Engineer: The target is a calcium-binding protein: MAKSPQNKEAEYEKMLEEATVDCYGEEEEFLGVLCALEDNLKFPFDAIVLVRPVKIVGVDAKKSSLRAGIVMKARIDGCAKEQSAAVFMVDVADKGSENEKWLEWAKWWGRR

The starting antibody Fv is: VH: QVQLQQSGAELVRPGTSVKISCKASGYTDDDFVSGWVKQRPGHGLEWIGDIVSYSGETNYNEKFKGKATLTADTSSSTAYMQLSSLTSEDSAVYFCATLGDFELYWGQGTTLTVSS VL: DIQMTQSSSSFSVSLGDRTTITCKASEDIYNRLAWFQQKPGNAPRLLISGASNLYTGVPSRFSGSGSGKDYTLSITSLQTEDVATYYCQQYYKNSETFGGGTKLEIK

Predicted structure:
Amino acid sequence: MAKSPQNKEAEYEKMLEEATVDCYGEEEEFLGVLCALEDNLKFPFDAIVLVRPVKIVGVDAKKSSLRAGIVMKARIDGCAKEQSAAVFMVDVADKGSENEKWLEWAKWWGRR
Amino acid sequence: QVQLQQSGAELVRPGTSVKISCKASGYTDDDFVSGWVKQRPGHGLEWIGDIVSYSGETNYNEKFKGKATLTADTSSSTAYMQLSSLTSEDSAVYFCATLGDFELYWGQGTTLTVSS
Amino acid sequence: DIQMTQSSSSFSVSLGDRTTITCKASEDIYNRLAWFQQKPGNAPRLLISGASNLYTGVPSRFSGSGSGKDYTLSITSLQTEDVATYYCQQYYKNSETFGGGTKLEIK
């Protein structure tokens, strides 16, 4: 349970409630979370994945599922194509940004 | 199932050059990043550099500039590291690692012995 | 270059216990830190990136924490397969410096 009013968990639970309004069952809740990310993240944004600076250019809806979790599309400088990264591998470069908040929310939801 | 196979152990004389290969099998993507790591007993791990296969862009540890040259051949899914002007300090195990779709795969290591 | 210091070169630990391995950077690295496991004769295995992000397929008994210059790898409920050498690596600057390694042994 959330531990304080500045408690990140309480804020995250509210964000989840809003993202999953009128969602029934795990599949719809997952899609609600994906939609919330797509709606609220500002693409592209800078991040680190593993040891590489990347641009995060979107959510990979095709590779995202209840089993796979949330998957992001990333572009490494010099590579011709987008690559896929599990959301928990993504370290947003702009600390304190709205993008970081939404990414950390997605990670929190995936750990639940 | 990506597997990385490195070329075999090398025994060479000082002042020569060697080229170590790292071939991916089971890999269908020709757009990958390959990195190289040196390991000597008592010296731990050292990052040498990496290469983006598609563009040929390289990034080197300053310590290894002039020593190591990284190349890649996308048609054969093979990365190469050439080491030049070999000395006994270059005797080590060298590992390649390849990053594709942010999955990290490692080669088995190549032992290089530089001996007079 | 950023120097990475692992304060202990080895630990002896009992099965089932919790252990921690520390890593200190010579300057702030802003959580650009990875942890690797290596067993003799094998390549390194990535455990954690971004100081705290568990890599795919790594058991949940591994966790990472820290910020600034000071970072920690934790292993809970130590298993026999966790006997290995553990390296930290910074990737904040292009030098990608590794720590000297910490070897875990079973009592």
């Amino acid at each position: 349970m959330a531990k304080s009013p500045q408690n990140k968990e309480a804020e995250y639970e509210k964000m989840l409630e809003e993202a999953t309004v009128d969602c029934y069952g795990e599949e719809e809740e997952f899609l609600g979370v994906l939609c919330a990310l797509e709606d609220n993240l500002k693409f592209p944004f800078d991040a680190i994945v593993l040891v590489r600076p990347v641009k995060i250019v979107g959510v990979d809806a095709k590779k995202s599922s209840l089993r796979a979790g949330i998957v992001m599309k990333a572009r490494i400088d010099g590579c011709a194509k987008e690559q896929s990264a599990a959301v928990f591998m993504v370290d947003v470069a702009d600390k304190g940004s709205e993008n970081e908040k939404w990414l950390e929310w997605a990670k929190w939801w995936g750990r639940r | 199932q990506v597997q990385l196979q490195q070329s075999g152990a090398e025994l060479v004389r000082p002042g020569t050059s060697v080229k170590i290969s790292c071939k991916a099998s089971g890999y269908t993507d020709d757009d990958f990043v390959s990195g190289w790591v040196k390991q000597r007993p008592g010296h731990g791990l050292e990052w040498i550099g990496d290469i983006v296969s598609y563009s040929g862009e390289t990034n080197y540890n300053e310590k290894f500039k002039g020593k190591a040259t990284l190349t890649a051949d996308t048609s054969s899914s093979t990365a190469y590291m050439q080491l030049s002007s070999l000395t006994s300090e270059d005797s080590a195990v060298y590992f390649c690692a390849t990053l594709g779709d942010f999955e990290l795969y490692w080669g088995q290591g190549t032992t290089l012995t530089v001996s007079s | 270059d950023i120097q990475m210091t692992q304060s202990s070169s080895s630990f002896s630990v009992s099965l089932g216990d919790r252990t921690t391995i520390t890593c200190k950077a010579s300057e702030d690295i802003y959580n650009r830190l990875a942890w690797f496991q290596q067993k003799p004769g094998n390549a390194p295995r990535l455990l954690i990136s971004g100081a705290s992000n568990l890599y795919t397929g790594v058991p949940s008994r591994f966790s990472g924490s820290g910020s600034g210059k000071d970072y920690t790898l934790s292993i809970t409920s130590l298993q026999t397969e966790d006997v290995a050498t553990y390296y930290c690596q910074q990737y904040y600057k292009n030098s990608e410096t590794f720590g000297g390694g910490t070897k875990l042994e079973i009592k």

What does the site look like?

Analyst: Everything here, from structures to outcomes, comes from computational prediction and is untested in the lab. Numbering runs sequentially along each chain. Heavy-chain F102 sits among target V49, V54, A74, I76, A85 and M89, while light-chain Y91 rests against target I48, L50 and V51. Around them, heavy-chain D29 and D50 form salt bridges with target K81 and R52, respectively.

Engineer: The opening round swaps heavy-chain D to V at position 31, Y to V at 54 and E to T at 57, plus light-chain R to M at 32. What happens?

Analyst: The set is predicted to improve binding and becomes the baseline. Heavy-chain V31 trades hydrogen bonds to the target's A80 and K81 backbone for packing against K81 and Q83. Light-chain M32 keeps touching target I48, losing a salt bridge to D91 but also a possible repulsion from K95. Heavy-chain V54 and T57 make little contact. No single swap can take the credit.

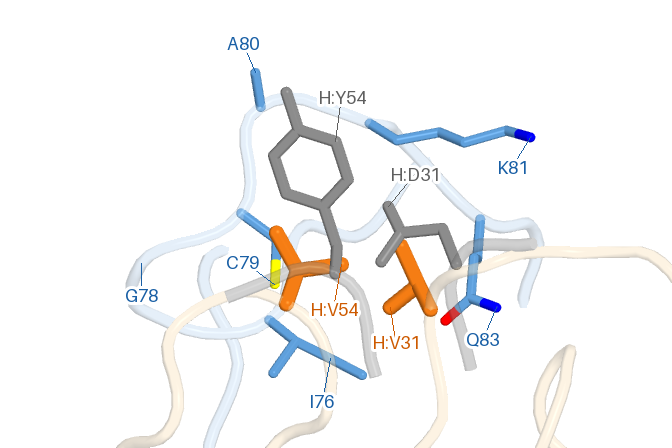
Heavy-chain D to V at 31 and Y to V at 54 near target C79, A80, K81 and Q83, with old side chains gray, new ones orange and target residues blue. The close-ups each come from a single predicted structure, whose polar contacts are dashed; the text counts only contacts that most of the models share.

Engineer: What about heavy-chain F to G at 102, with light-chain S to K at 49, Y to W at 55 and Y to R at 91?

Analyst: Predicted affinity is far lower, and no reliable complex emerges. Glycine removes the ring from the target's V49, V54 and A74 patch, and arginine brings charge beside target I48, L50 and V51. Either could be costly.

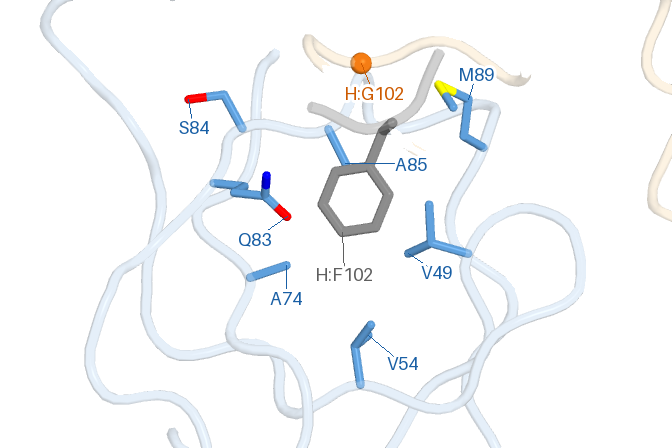
Heavy-chain F to G at 102, laid onto the earlier pose, with target V49, V54, A74 and M89.

Engineer: And heavy-chain V to E at 31 alone?

Analyst: It is predicted to bind better, so we keep it. Valine lay against target K81 and Q83; glutamate lies against C79 and K81 and hydrogen-bonds to the A80 and K81 backbone. Restoring those bonds, which the original aspartate also made, may explain the gain.

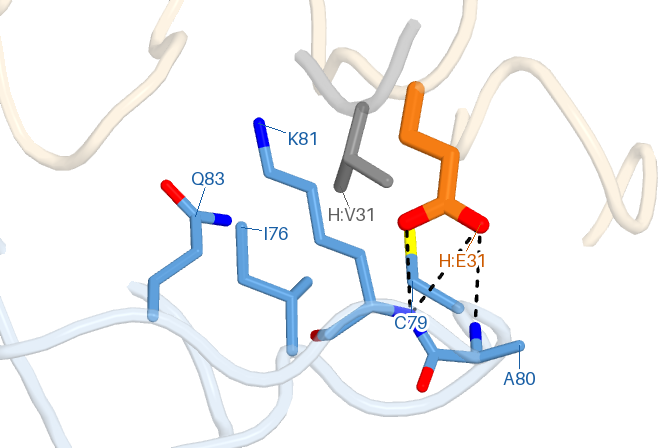
Heavy-chain V to E at 31 beside target C79, A80 and K81.

Engineer: How about heavy-chain V to N at 54 and L to I at 99, with light-chain Y to W at 91?

Analyst: That is predicted to impair binding severely, leaving the pose uncertain. Light-chain Y91 donated a hydrogen bond to target D91 through a hydroxyl that tryptophan lacks. Branching at heavy-chain 99 might also disturb its fit against target L50 and R52.

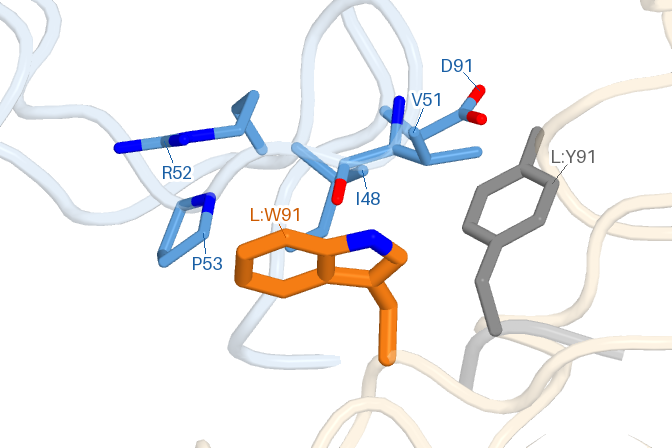
Light-chain Y to W at 91 near target I48, V51 and D91.

Engineer: Light-chain Y to G at 30?

Analyst: Predicted affinity is higher, and this becomes the baseline. The tyrosine leaned on target K95, whereas glycine hydrogen-bonds to it through the backbone. Removing the ring may let the lysine reach the main chain.

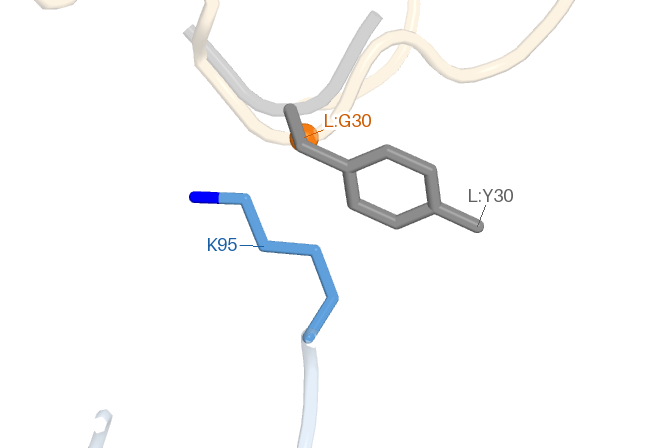
Light-chain Y to G at 30 beside target K95.

Engineer: Heavy-chain G to I at 100?

Analyst: It is superior by the score and carries forward. The contacts don't explain why: glycine only grazed target Q83, isoleucine has no stable partner, and heavy-chain D101 loses a backbone hydrogen bond to Q83. A stiffer loop is one possibility.

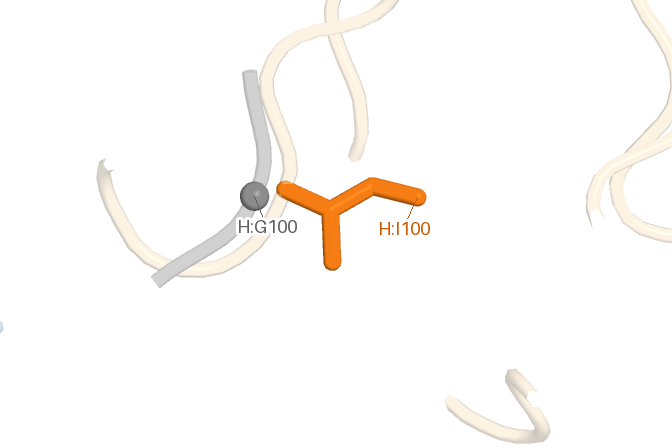
Heavy-chain G to I at 100, with no target residue close enough to draw.

Engineer: What does light-chain E to G at 96 do?

Analyst: It is predicted to be harmful, so the baseline stands. The glutamate formed a salt bridge with target R52, and glycine offers nothing in return, the likely cause.

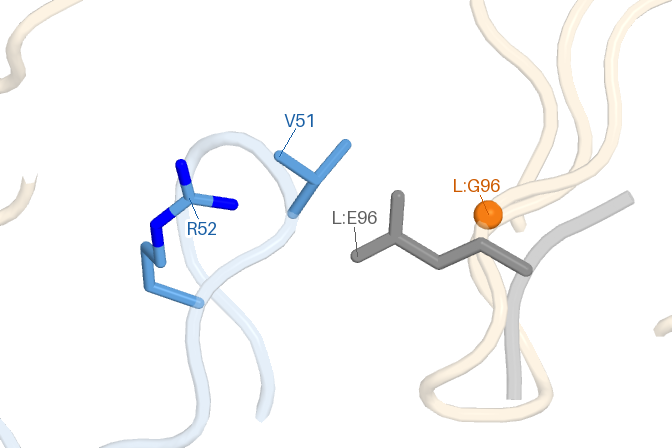
Light-chain E to G at 96 near target V51 and R52.

Engineer: Take heavy-chain V to E at 52 and F to Y at 102, with light-chain Y to W at 92 and E to Y at 96.

Analyst: This is predicted to bind far worse, with no dependable placement. Tyrosine at heavy-chain 102 would push a hydroxyl into a largely nonpolar patch, and light-chain 96 loses the charge that paired with target R52. Their effects can't be separated from the other swaps.

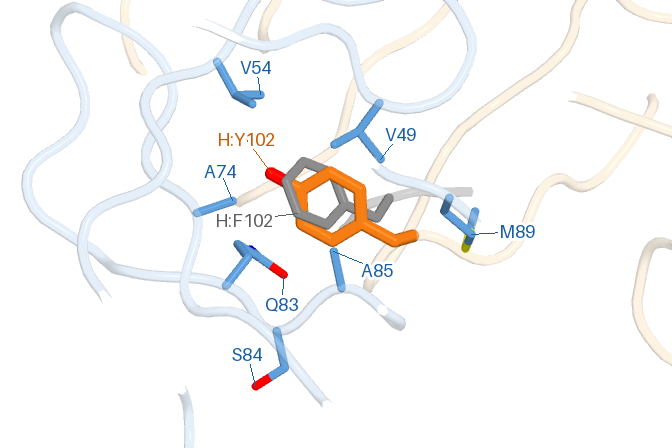
Heavy-chain F to Y at 102 among target V49, V54, A74 and M89.

Engineer: And heavy-chain S to Y at 55 and E to F at 103, with light-chain Y to R at 55 and at 92?

Analyst: The round is greatly inferior by the score and gives no trustworthy structure. A ring may not fit where heavy-chain S55 met target G78. The light-chain arginines could also put charge beside target L50 and near the already positive K95.

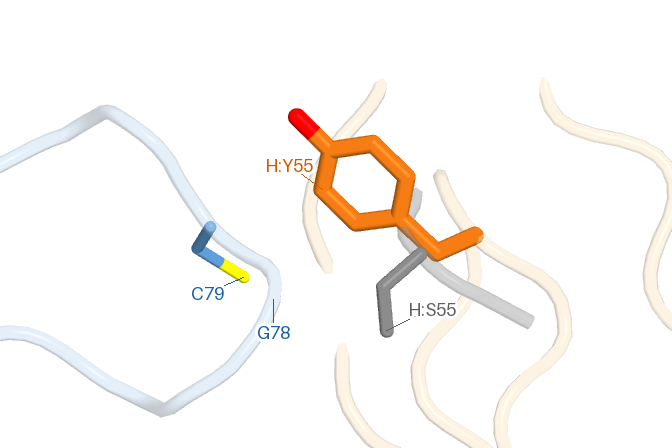
Heavy-chain S to Y at 55 beside target G78 and C79.

Engineer: Suppose we swap heavy-chain E to L at 31 and G to D at 35, plus light-chain S to I at 49 and N to V at 53.

Analyst: Predicted affinity drops. Light-chain I49 gains packing on target L50 and M89, and light-chain V53 still meets target F88. But heavy-chain L31 cannot make glutamate's hydrogen bonds, and heavy-chain D101 loses its salt bridge to target K81. The added nonpolar contact apparently fails to compensate.

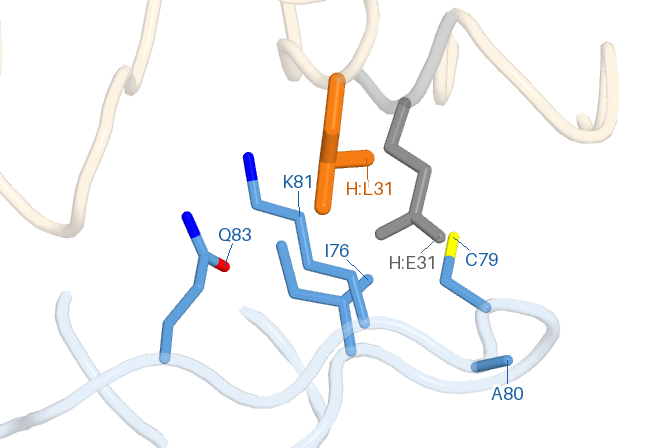
Heavy-chain E to L at 31 near target I76, C79 and K81.

Engineer: Heavy-chain L to F at 104?

Analyst: It is predicted to be harmless but no help, so leucine stays. Both side chains merely brush target L50, and the ring only skims target R52, which probably adds little.

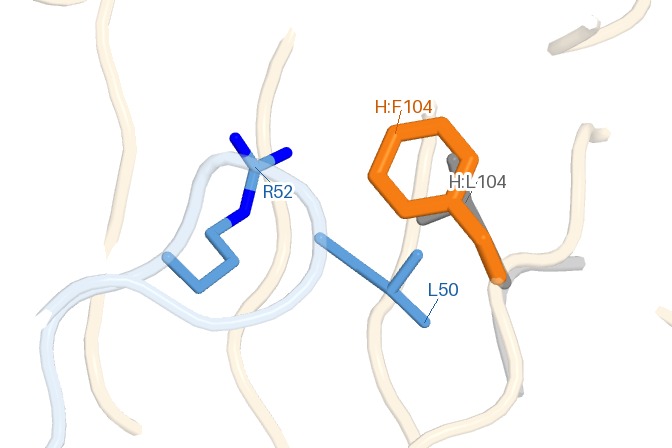
Heavy-chain L to F at 104 near target L50 and R52.

Engineer: Heavy-chain D to S at 101?

Analyst: Predicted affinity is about the same, and the baseline holds. Serine gives up the salt bridge to target K81 and just grazes Q83, suggesting that this charge pair is worth little.

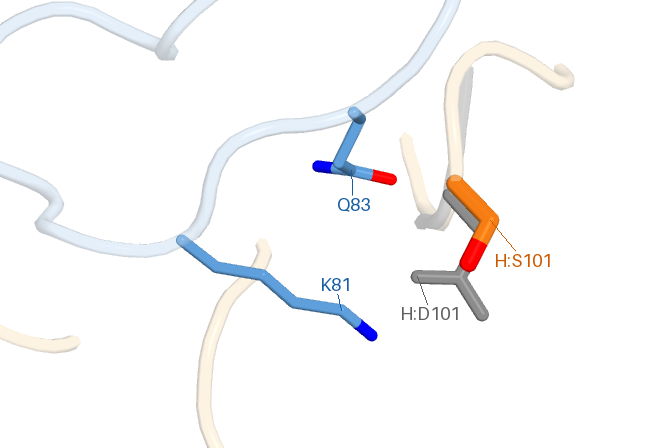
Heavy-chain D to S at 101 near target K81 and Q83.

Engineer: What of heavy-chain E to D at 31 and S to T at 55, with light-chain Y to K at 92 and E to Q at 96?

Analyst: They are predicted to be very harmful together, and the pose is unresolved. Light-chain Q96 cannot keep the salt bridge to target R52, and light-chain K92 may repel target K95. Heavy-chain D31 was compatible with the starting pose, so it is a less obvious suspect.

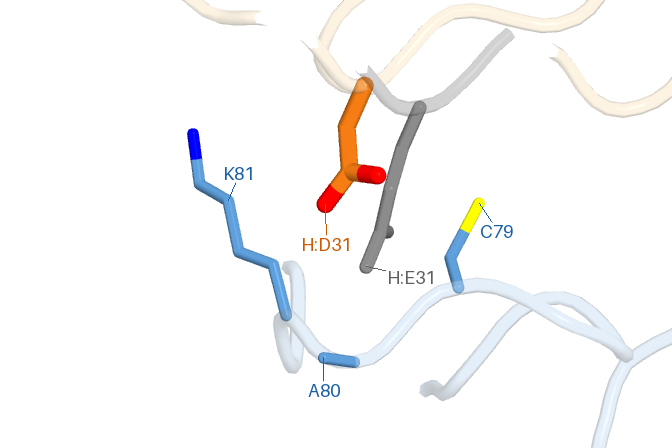
Heavy-chain E to D at 31 beside target C79, A80 and K81.

Engineer: Now heavy-chain E to V at 31 and N to Q at 59, with light-chain E to G at 96?

Analyst: The combination is predicted to improve binding and becomes the baseline. Heavy-chain N59 had no steady partner, but the longer glutamine hydrogen-bonds to the target's V51 backbone and lies against R52. Heavy-chain W47 now meets target V51 too. Light-chain G96 again loses its salt bridge, and heavy-chain V31 exchanges its hydrogen bonds for packing on target Q83. Both those residues fared worse than glutamate in single comparisons, so the gain may come from glutamine or from a shifted fit involving all three.

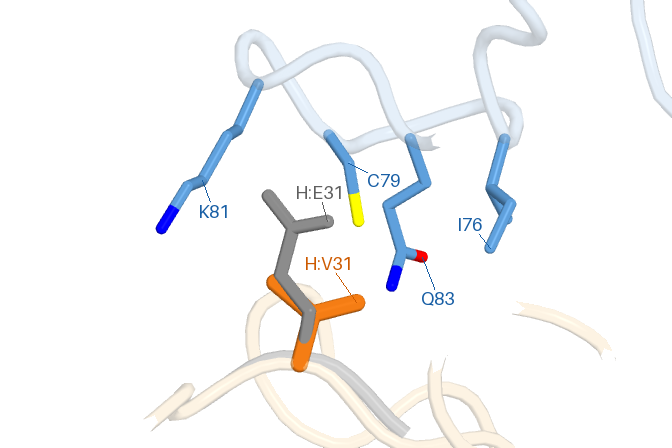
Heavy-chain E to V at 31, with the old binder laid onto the new pose, near target C79, K81 and Q83.

Engineer: Heavy-chain D to F at 29?

Analyst: Predicted binding is essentially unchanged, so aspartate remains. Phenylalanine finds no lasting contact and the salt bridge to target K81 disappears, again hinting that pairing with this lysine matters little.

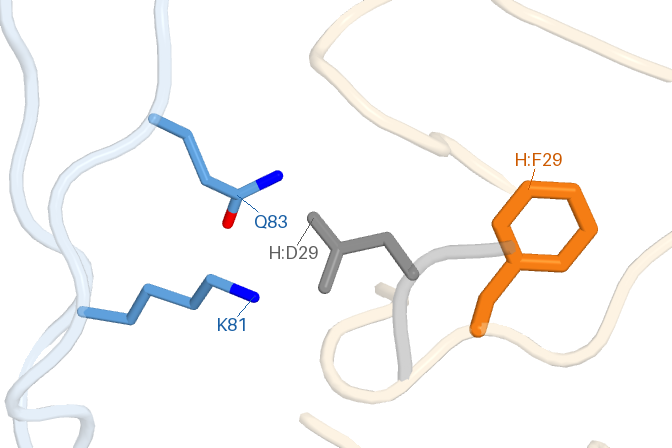
Heavy-chain D to F at 29 near target K81 and Q83.

Engineer: Heavy-chain V to I at 52?

Analyst: It is predicted to bind much worse. Isoleucine keeps valine's contact with target I76 and adds R52, but heavy-chain Q59 loses its hold on target V51 and R52, and heavy-chain V31 leaves target Q83. One extra methyl group seems enough to crowd out a useful neighbor.

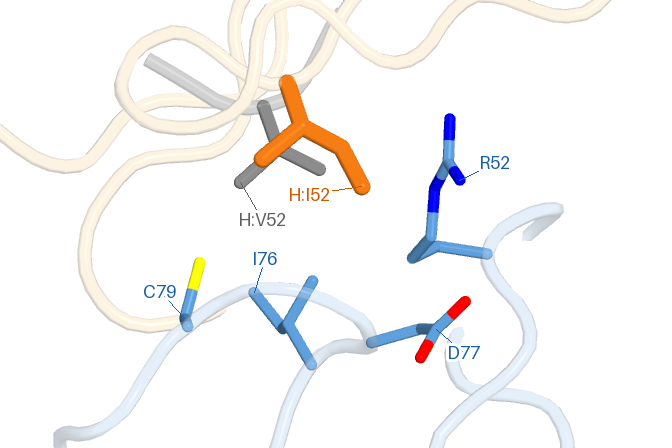
Heavy-chain V to I at 52 near target R52 and I76.

Engineer: And that same swap with heavy-chain F to V at 102, plus light-chain G to N at 50 and Q to Y at 89?

Analyst: This is far inferior by the score, with no credible docking. Heavy-chain I52 is already costly alone, and valine at heavy-chain 102 probably underfills the target's V49, V54 and A74 patch. Both light-chain swaps add bulk where contact was slight.

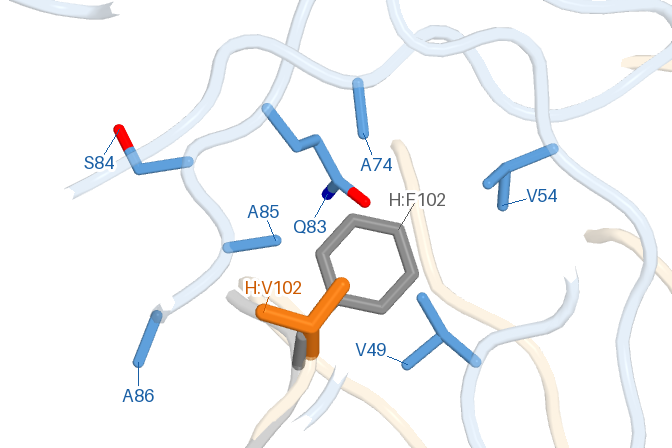
Heavy-chain F to V at 102 among target V49, V54, A74 and A85.

Engineer: Light-chain Y to L at 92?

Analyst: It is predicted to impair binding and is dropped. Tyrosine had no steady target contact and leucine scarcely reaches target I48, so the contacts leave this unexplained.

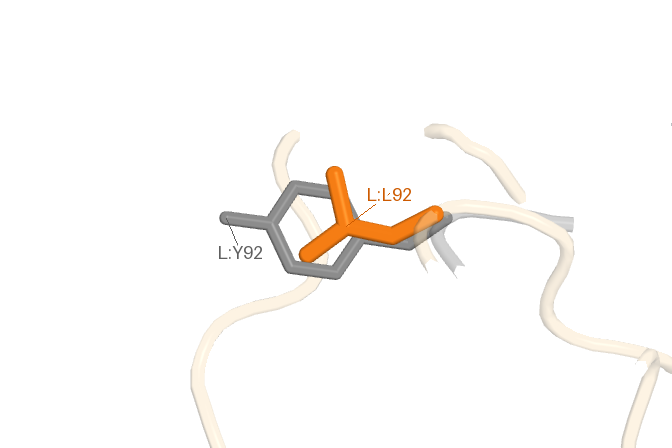
Light-chain Y to L at 92, with no target residue close enough to draw.

Engineer: Which design is best overall?

Analyst: The current baseline: VH: QVQLQQSGAELVRPGTSVKISCKASGYTDDVFVSGWVKQRPGHGLEWIGDIVSVSGTTQYNEKFKGKATLTADTSSSTAYMQLSSLTSEDSAVYFCATLIDFELYWGQGTTLTVSS VL: DIQMTQSSSSFSVSLGDRTTITCKASEDIGNMLAWFQQKPGNAPRLLISGASNLYTGVPSRFSGSGSGKDYTLSITSLQTEDVATYYCQQYYKNSGTFGGGTKLEIK

It carries heavy-chain V31, V54, T57, Q59 and I100, and light-chain G30, M32 and G96. It is predicted to bind far better than the start, with a confidently modelled interface.

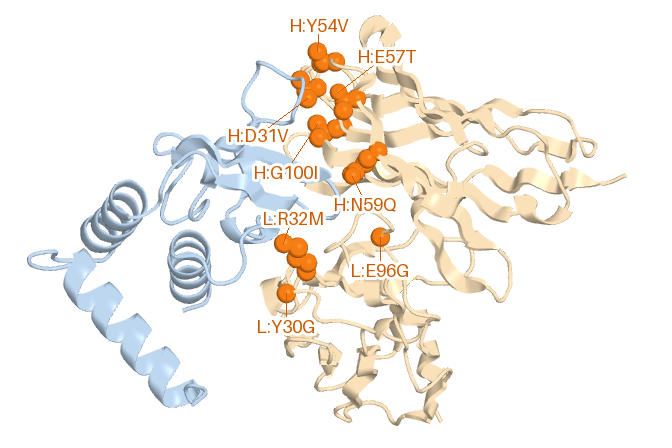
The whole final complex, with the target pale blue, the binder pale orange and side chains that differ from the start as orange spheres.

Engineer: So what does this target want?

Analyst: The predictions favor phenylalanine at heavy-chain 102, filling the patch around target V49, V54, A74 and I76, and tyrosine at light-chain 91, covering target I48, L50 and V51 while hydrogen-bonding to D91. Every round replacing either fares far worse, though always alongside other swaps.

Around target R52, they favor aspartate at heavy-chain 50, which is never varied, and glutamine at heavy-chain 59 reaching the target's V51 backbone, with a compact valine at heavy-chain 52. Elsewhere they favor glycine at light-chain 30 by target K95, isoleucine at heavy-chain 100 and tyrosine at light-chain 92. Heavy-chain 31 takes glutamate or valine depending on context, and salt bridges to target K81 look individually dispensable.

They argue against enlarging heavy-chain 52, against removing the light-chain 96 glutamate without another partner for target R52, and, more tentatively, against positive charge near target L50 or K95.